Client: How does a binder grip a site where greasy side chains sit among charges? The target is a thioredoxin family protein from a Myxococcales bacterium, possibly just one domain, and the binder is a nanobody.

Target: MRVTMVKKRLLSGEECPKCIEATAFLDGKGVLGRIDEVVWFDERTPGGGPGGALAEAHGMTRAPFFLVDRQGRVEAFDSVMRVYKLL

Starting nanobody: EVQLVESGGGLVRAGGSLRLSCAASLRPDLRASAVMGWFRQDPGKEREFVAAIRWWNGRTSYPDSVKGRFTISKDNARNAVYLQMNNLKPEDTAVYYCAVKNGFSLRPDGYDYWGQGTQVTVSS

Structure prediction before any mutation:
């Protein structure tokens, strides 16, 4: 199982507050190390960059969201609580 | 752009100590979600994991071969990572590489960016 977290970088250059909160939640639960990769939706880049490409590919409209890959089958979650049940 | 520059290698007698430094120039997005690591490699052998530190909370990981002897640490203000190596043995002789990956996992895989390495030689 490989887990990607897609976070948002605001126009200001700061990380989205909801993304900070989700990271802290997973850390407090002791499962932050289960996040294998972080990809950024960067508002300063047209189309959001690599995170924008992932958001479009998976129909995600909010950050943070999570992609869980199990043997080539990818599921997307826009809730840290829902992904936590798998971690 | 990501650049990693190691320093502090050299020749030391068995039982001695060395401190390696890694100056890291990291993009801001990588800095927020980086794990920094140290690896070592002898000529003709596979690269071996030595230590990792997660920038977010400073958690560390070590293989049994160096646990208790080596300590990884970081300095946020200087964007630097250090490897304190104590009680050195001849088998610790290798080129030591600083590396960084994007993510929070302390597992030894998935490092994307590597320094050029610094030689550590431990004599009997």

Consultant: It has to cover nonpolar surface while giving partners to the polar groups it buries. The target offers a helical face with Thr23, Ala24, Asp27 and Leu32, beside a loop and strand running from Ile35 to Trp40. Nanobody numbering is sequential along the chain. Nothing here is measured in a lab: the structures are computed, and each effect is judged from a model's view of the interface.

Client: What does Val35→Thr do in the binder's CDR1?

Consultant: It is predicted to boost binding and becomes the incumbent, the design that subsequent mutants build on. Neither side chain steadily touches the target, so the effect may be indirect. Binder Asp29 trades its packing and backbone hydrogen bond with target Trp40 for a salt bridge to Arg9. Binder Ser33 gains a hydrogen bond to target Lys7, and binder Asn102 now pairs backbone to backbone with target Val38.

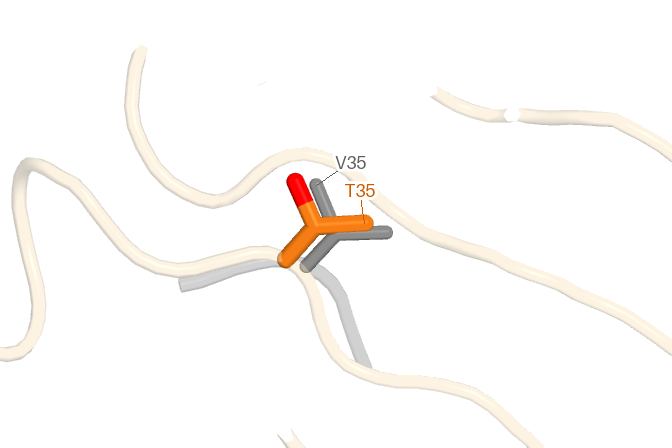
Binder Val35→Thr has no target residue near enough to draw; close-ups show old side chains in gray, new ones in orange and target residues in blue. These views use one predicted model apiece and draw its polar contacts as dashes; the description keeps to bonds found in a majority of the models.

Client: And Phe104→Asn, in CDR3?

Consultant: That mutant ranks far lower, with no reliable placement on the target. The phenylalanine rests against target Thr23, Leu32, Ile35 and Val38, while its backbone hydrogen-bonds to that of Ile35. A small polar amide probably cannot replace the ring in such nonpolar surroundings.

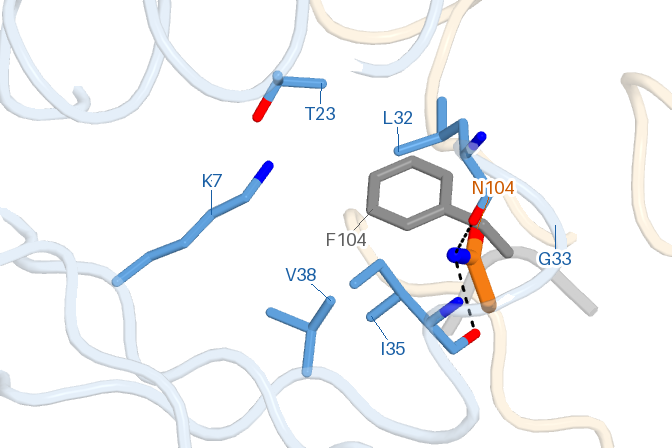
Binder Phe104→Asn, with target Thr23, Leu32, Ile35 and Val38.

Client: What about Phe104→Leu?

Consultant: It is expected to hurt badly, and the binding mode becomes uncertain. Leucine is hydrophobic but smaller and branched, so I infer that spanning the target surface from Thr23 to Val38 takes more than greasiness.

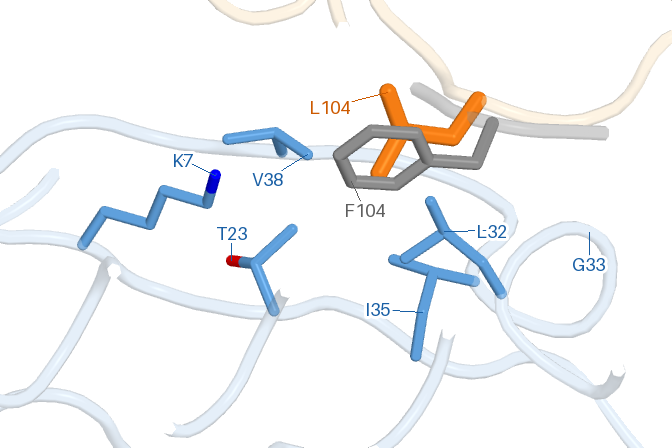
Binder Phe104→Leu, with target Thr23, Leu32, Ile35 and Val38.

Client: How does Ser33→Pro fare in CDR1?

Consultant: It is computed to be strongly unfavorable. The serine hydrogen-bonds to target Lys7 and sits against Val38, whereas the mutant has no trustworthy docked structure. Proline removes the hydroxyl and constrains the backbone, and either could be responsible.

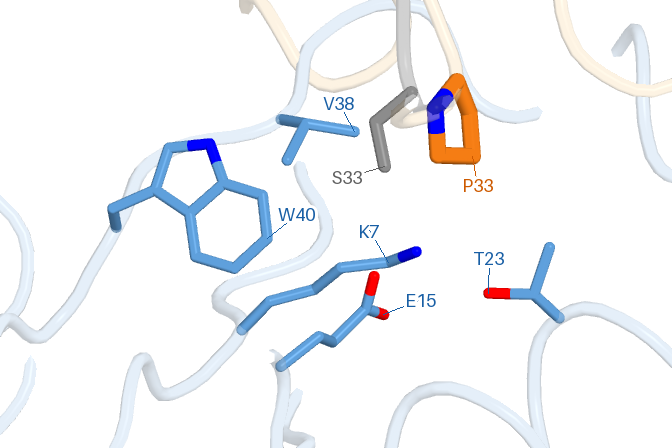
Binder Ser33→Pro laid onto the incumbent's pose, with target Lys7, Val38 and Trp40.

Client: What happens with Ser105→Ala in CDR3?

Consultant: Predicted binding diminishes sharply, and the model cannot settle on a complex. The serine's contact is a main-chain hydrogen bond with target Ile35, which alanine could also make, so the contacts don't explain this. Perhaps the hydroxyl helps shape the loop.

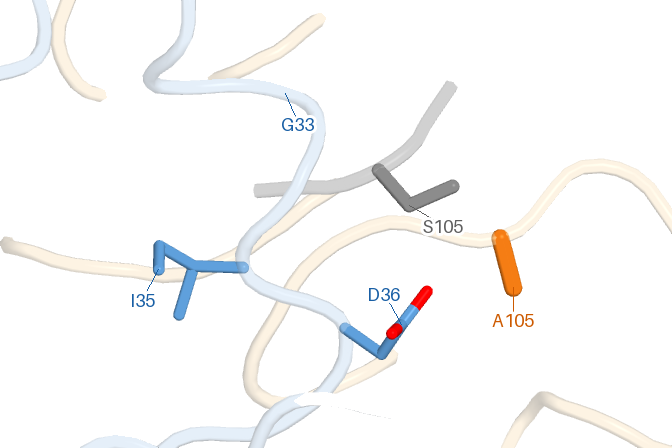
Binder Ser105→Ala laid onto the incumbent's pose, with target Gly33, Ile35 and Asp36.

Client: And Asn102→Gly, in the same loop?

Consultant: This ranks much lower and yields no dependable arrangement. The asparagine lies against target Val38, and their backbones hydrogen-bond. Glycine gives up the side chain and adds flexibility, which may loosen that pairing.

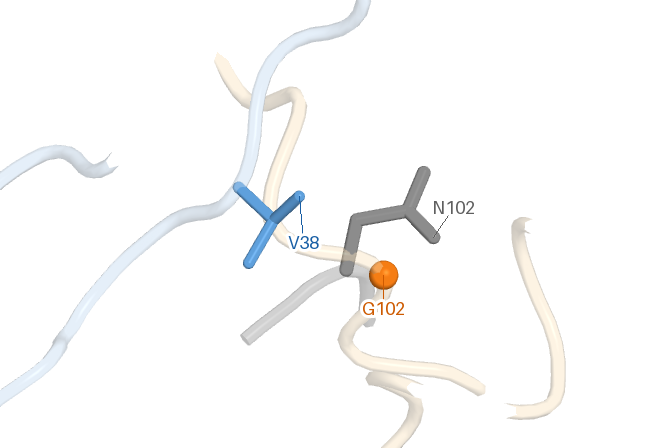
Binder Asn102→Gly laid onto the incumbent's pose, with target Val38.

Client: What about its neighbor, Gly103→Met?

Consultant: The mutation is expected to hurt severely, leaving the docking unresolved. The glycine only grazes target Ile35, Asp36, Glu37 and Val38. Light contact need not mean spare room: a side chain could crowd that stretch or disfavor a bend that glycine allows.

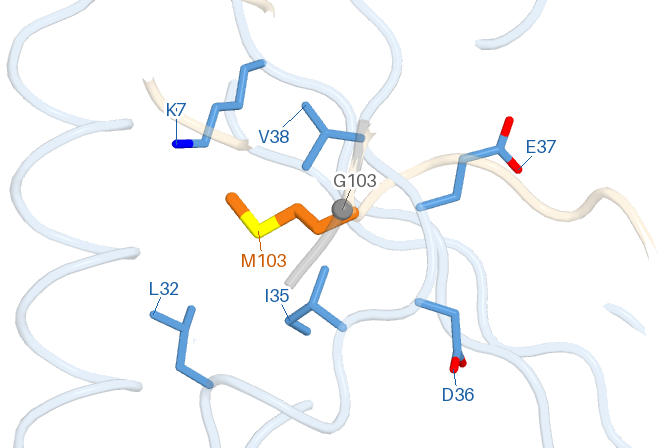
Binder Gly103→Met laid onto the incumbent's pose, with target Ile35, Asp36, Glu37 and Val38.

Client: How does Phe104→Trp compare with the incumbent?

Consultant: It ranks far below, with no convincing bound position. Tryptophan is aromatic too, but its double ring may be too broad for the space among target Thr23, Leu32, Ile35 and Val38.

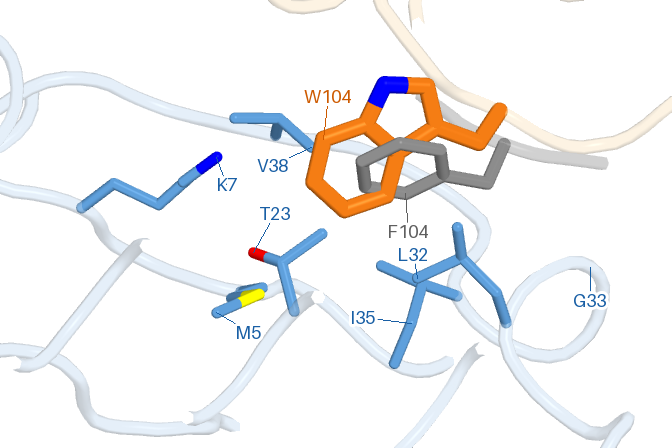
Binder Phe104→Trp, with target Met5, Thr23, Leu32, Ile35 and Val38.

Client: And Asn102→Tyr?

Consultant: The computed effect is heavily unfavorable, and no clear complex emerges. With both glycine and tyrosine faring poorly, asparagine's modest size or polar amide plausibly supports the backbone pairing with target Val38.

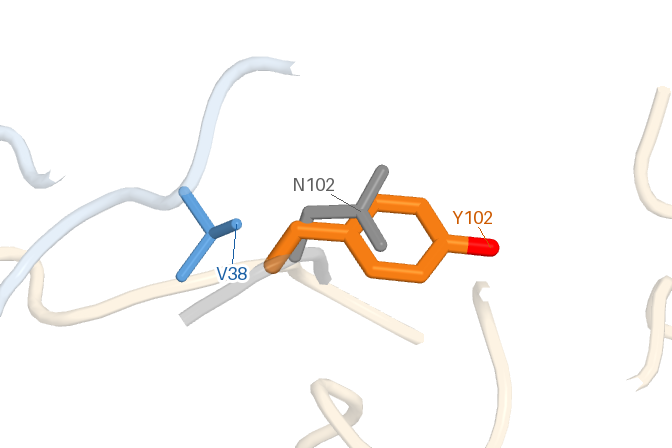
Binder Asn102→Tyr laid onto the incumbent's pose, with target Val38.

Client: What does Phe104→Ile do?

Consultant: It is predicted to diminish binding greatly, and its placement is doubtful. Isoleucine branches near the backbone and lacks a flat face to lay against target Leu32, Ile35 and Val38. Together, these substitutions suggest that phenylalanine's particular size and shape matter.

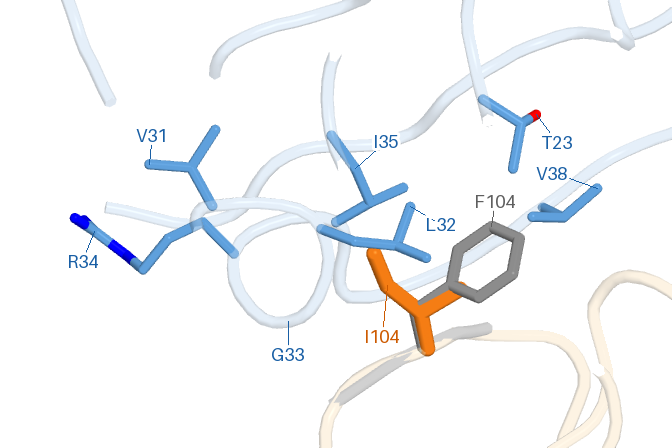
Binder Phe104→Ile laid onto the incumbent's pose, with target Thr23, Leu32, Ile35 and Val38.

Client: What about Trp56→Gln, in CDR2?

Consultant: A steep drop in binding is predicted. Tryptophan covers target Thr23, Ala24, Asp27 and Leu32 and hydrogen-bonds to Asp27. Glutamine keeps a hydrogen bond to Asp27 but loses the packing, which suggests that the ring's coverage of the helix is the valuable part.

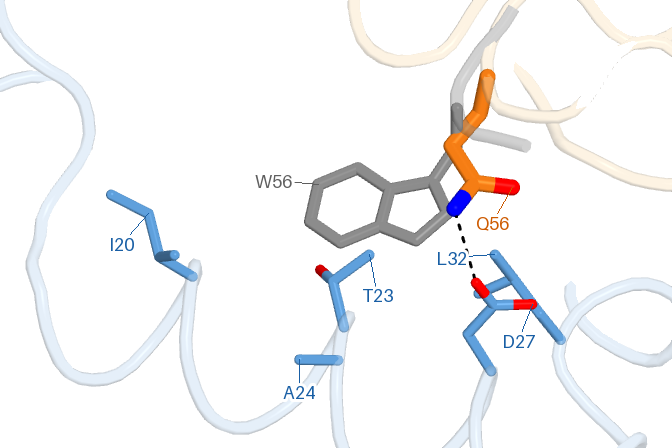
Binder Trp56→Gln, with target Ile20, Thr23, Ala24, Asp27 and Leu32.

Client: And Gly103→Phe, in CDR3?

Consultant: It ranks much lower, without a credible docked structure. Where glycine skims target Ile35 through Val38, a rigid ring does as poorly as flexible methionine. Tight space or a need for glycine's backbone freedom would account for both.

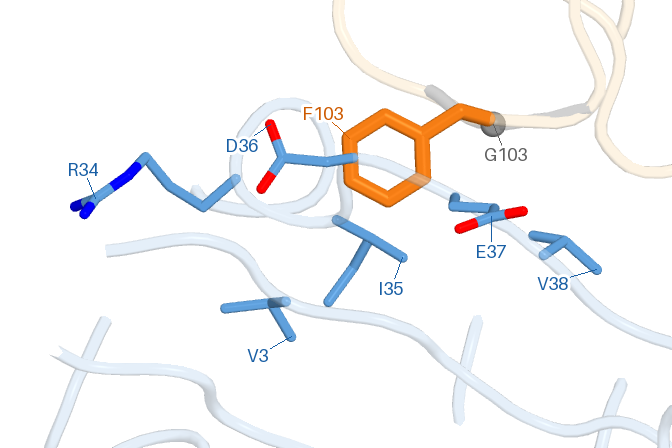
Binder Gly103→Phe laid onto the incumbent's pose, with target Ile35, Asp36, Glu37 and Val38.

Client: How does Ala32→Ser fare in CDR1?

Consultant: It is expected to help, and joins Thr35 in the new incumbent. Alanine has no lasting target contact, while serine hydrogen-bonds to target Glu15. A hydroxyl suits a carboxylate and adds little bulk, which probably explains the gain, though binder Asp29 also regains its packing against target Trp40.

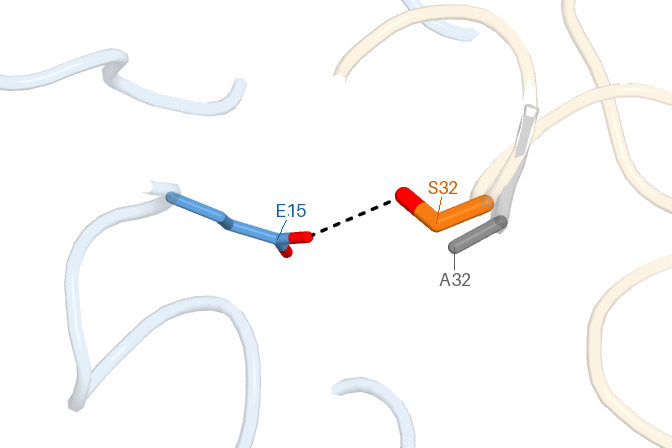
Binder Ala32→Ser, with target Glu15.

Client: What about Arg59→Glu in CDR2?

Consultant: This is computed to be favorable, so it is carried forward with Thr35 and Ser32. Neither residue holds a contact with the target, and binder Asp29 loses its packing on target Trp40, so the contacts leave the gain unexplained. Reversing the charge might act at a distance or within the nanobody.

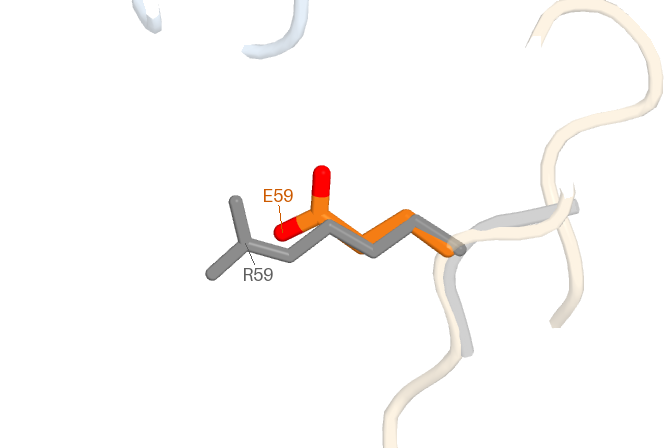
Binder Arg59→Glu, with no target residue near enough to draw.

Client: And Ser32→Thr, in CDR1?

Consultant: It ranks about level, so the incumbent keeps serine. Threonine preserves the hydrogen bond to target Glu15, and binder Asp29 picks up packing against target Arg9. The hydroxyl seems to be what counts, with the extra methyl merely tolerated.

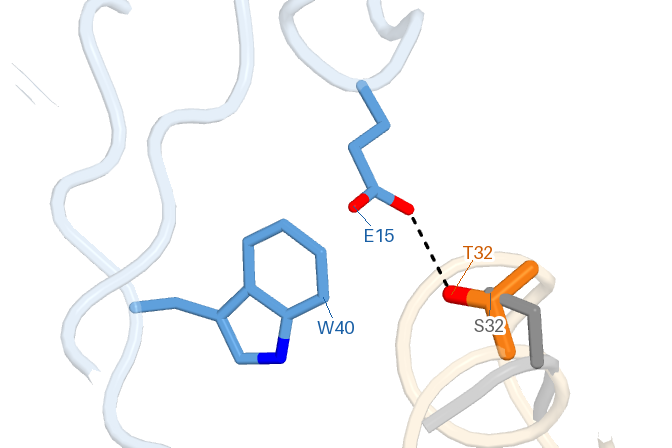
Binder Ser32→Thr, with target Glu15 and Trp40.

Client: What does Arg54→Gln do in CDR2?

Consultant: It is predicted to diminish binding substantially. Both side chains rest on target Leu32, and binder Asp29 even recovers its packing on target Trp40, so the contacts offer no explanation. Arginine's charge or length may matter, since this part of the target carries acidic residues such as Asp27.

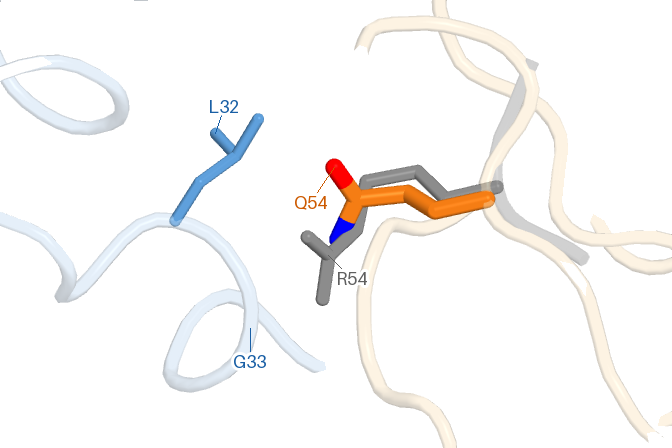
Binder Arg54→Gln, with target Leu32 and Gly33.

Client: Which design comes out best overall?

Consultant: The one with Ala32→Ser + Val35→Thr + Arg59→Glu. It ranks far higher than the start, and its interface is predicted with confidence.

Its sequence: EVQLVESGGGLVRAGGSLRLSCAASLRPDLRSSATMGWFRQDPGKEREFVAAIRWWNGETSYPDSVKGRFTISKDNARNAVYLQMNNLKPEDTAVYYCAVKNGFSLRPDGYDYWGQGTQVTVSS

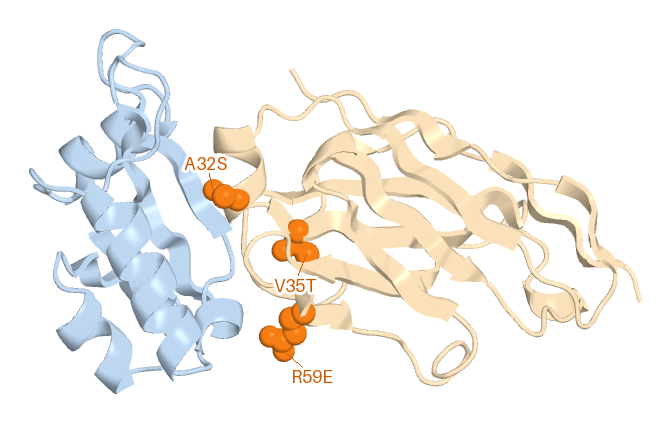
The whole final complex, with the target pale blue, the binder pale orange and side chains that differ from the start as orange spheres.

Client: So what does this target want from a binder?

Consultant: The predictions favor two aromatic anchors: binder Phe104 among target Lys7, Thr23, Leu32, Ile35 and Val38, and binder Trp56 across the helix at Ala24 and Asp27. They favor a CDR3 that pairs with the target's backbone, Asn102 with Val38 and both Phe104 and Ser105 with Ile35, with glycine kept at 103.

Around that core, they favor a small hydroxyl side chain at binder position 32 for target Glu15, serine at 33 for target Lys7, and arginine at 54 against target Leu32. Binder Thr35 and Glu59 are preferred without steady contact. Binder Asp29, Asn57 and Arg107 partner target Arg9, Asp27 and Asp36 respectively, though their worth is untested, as is the possible repulsion between binder Arg27 and target Arg9 and Arg44.

The predictions argue against resizing the ring at binder position 104, swapping either anchor for an amide, adding bulk at 102 or 103, or trimming 102 or 105. They also disfavor proline at 33 and glutamine at 54.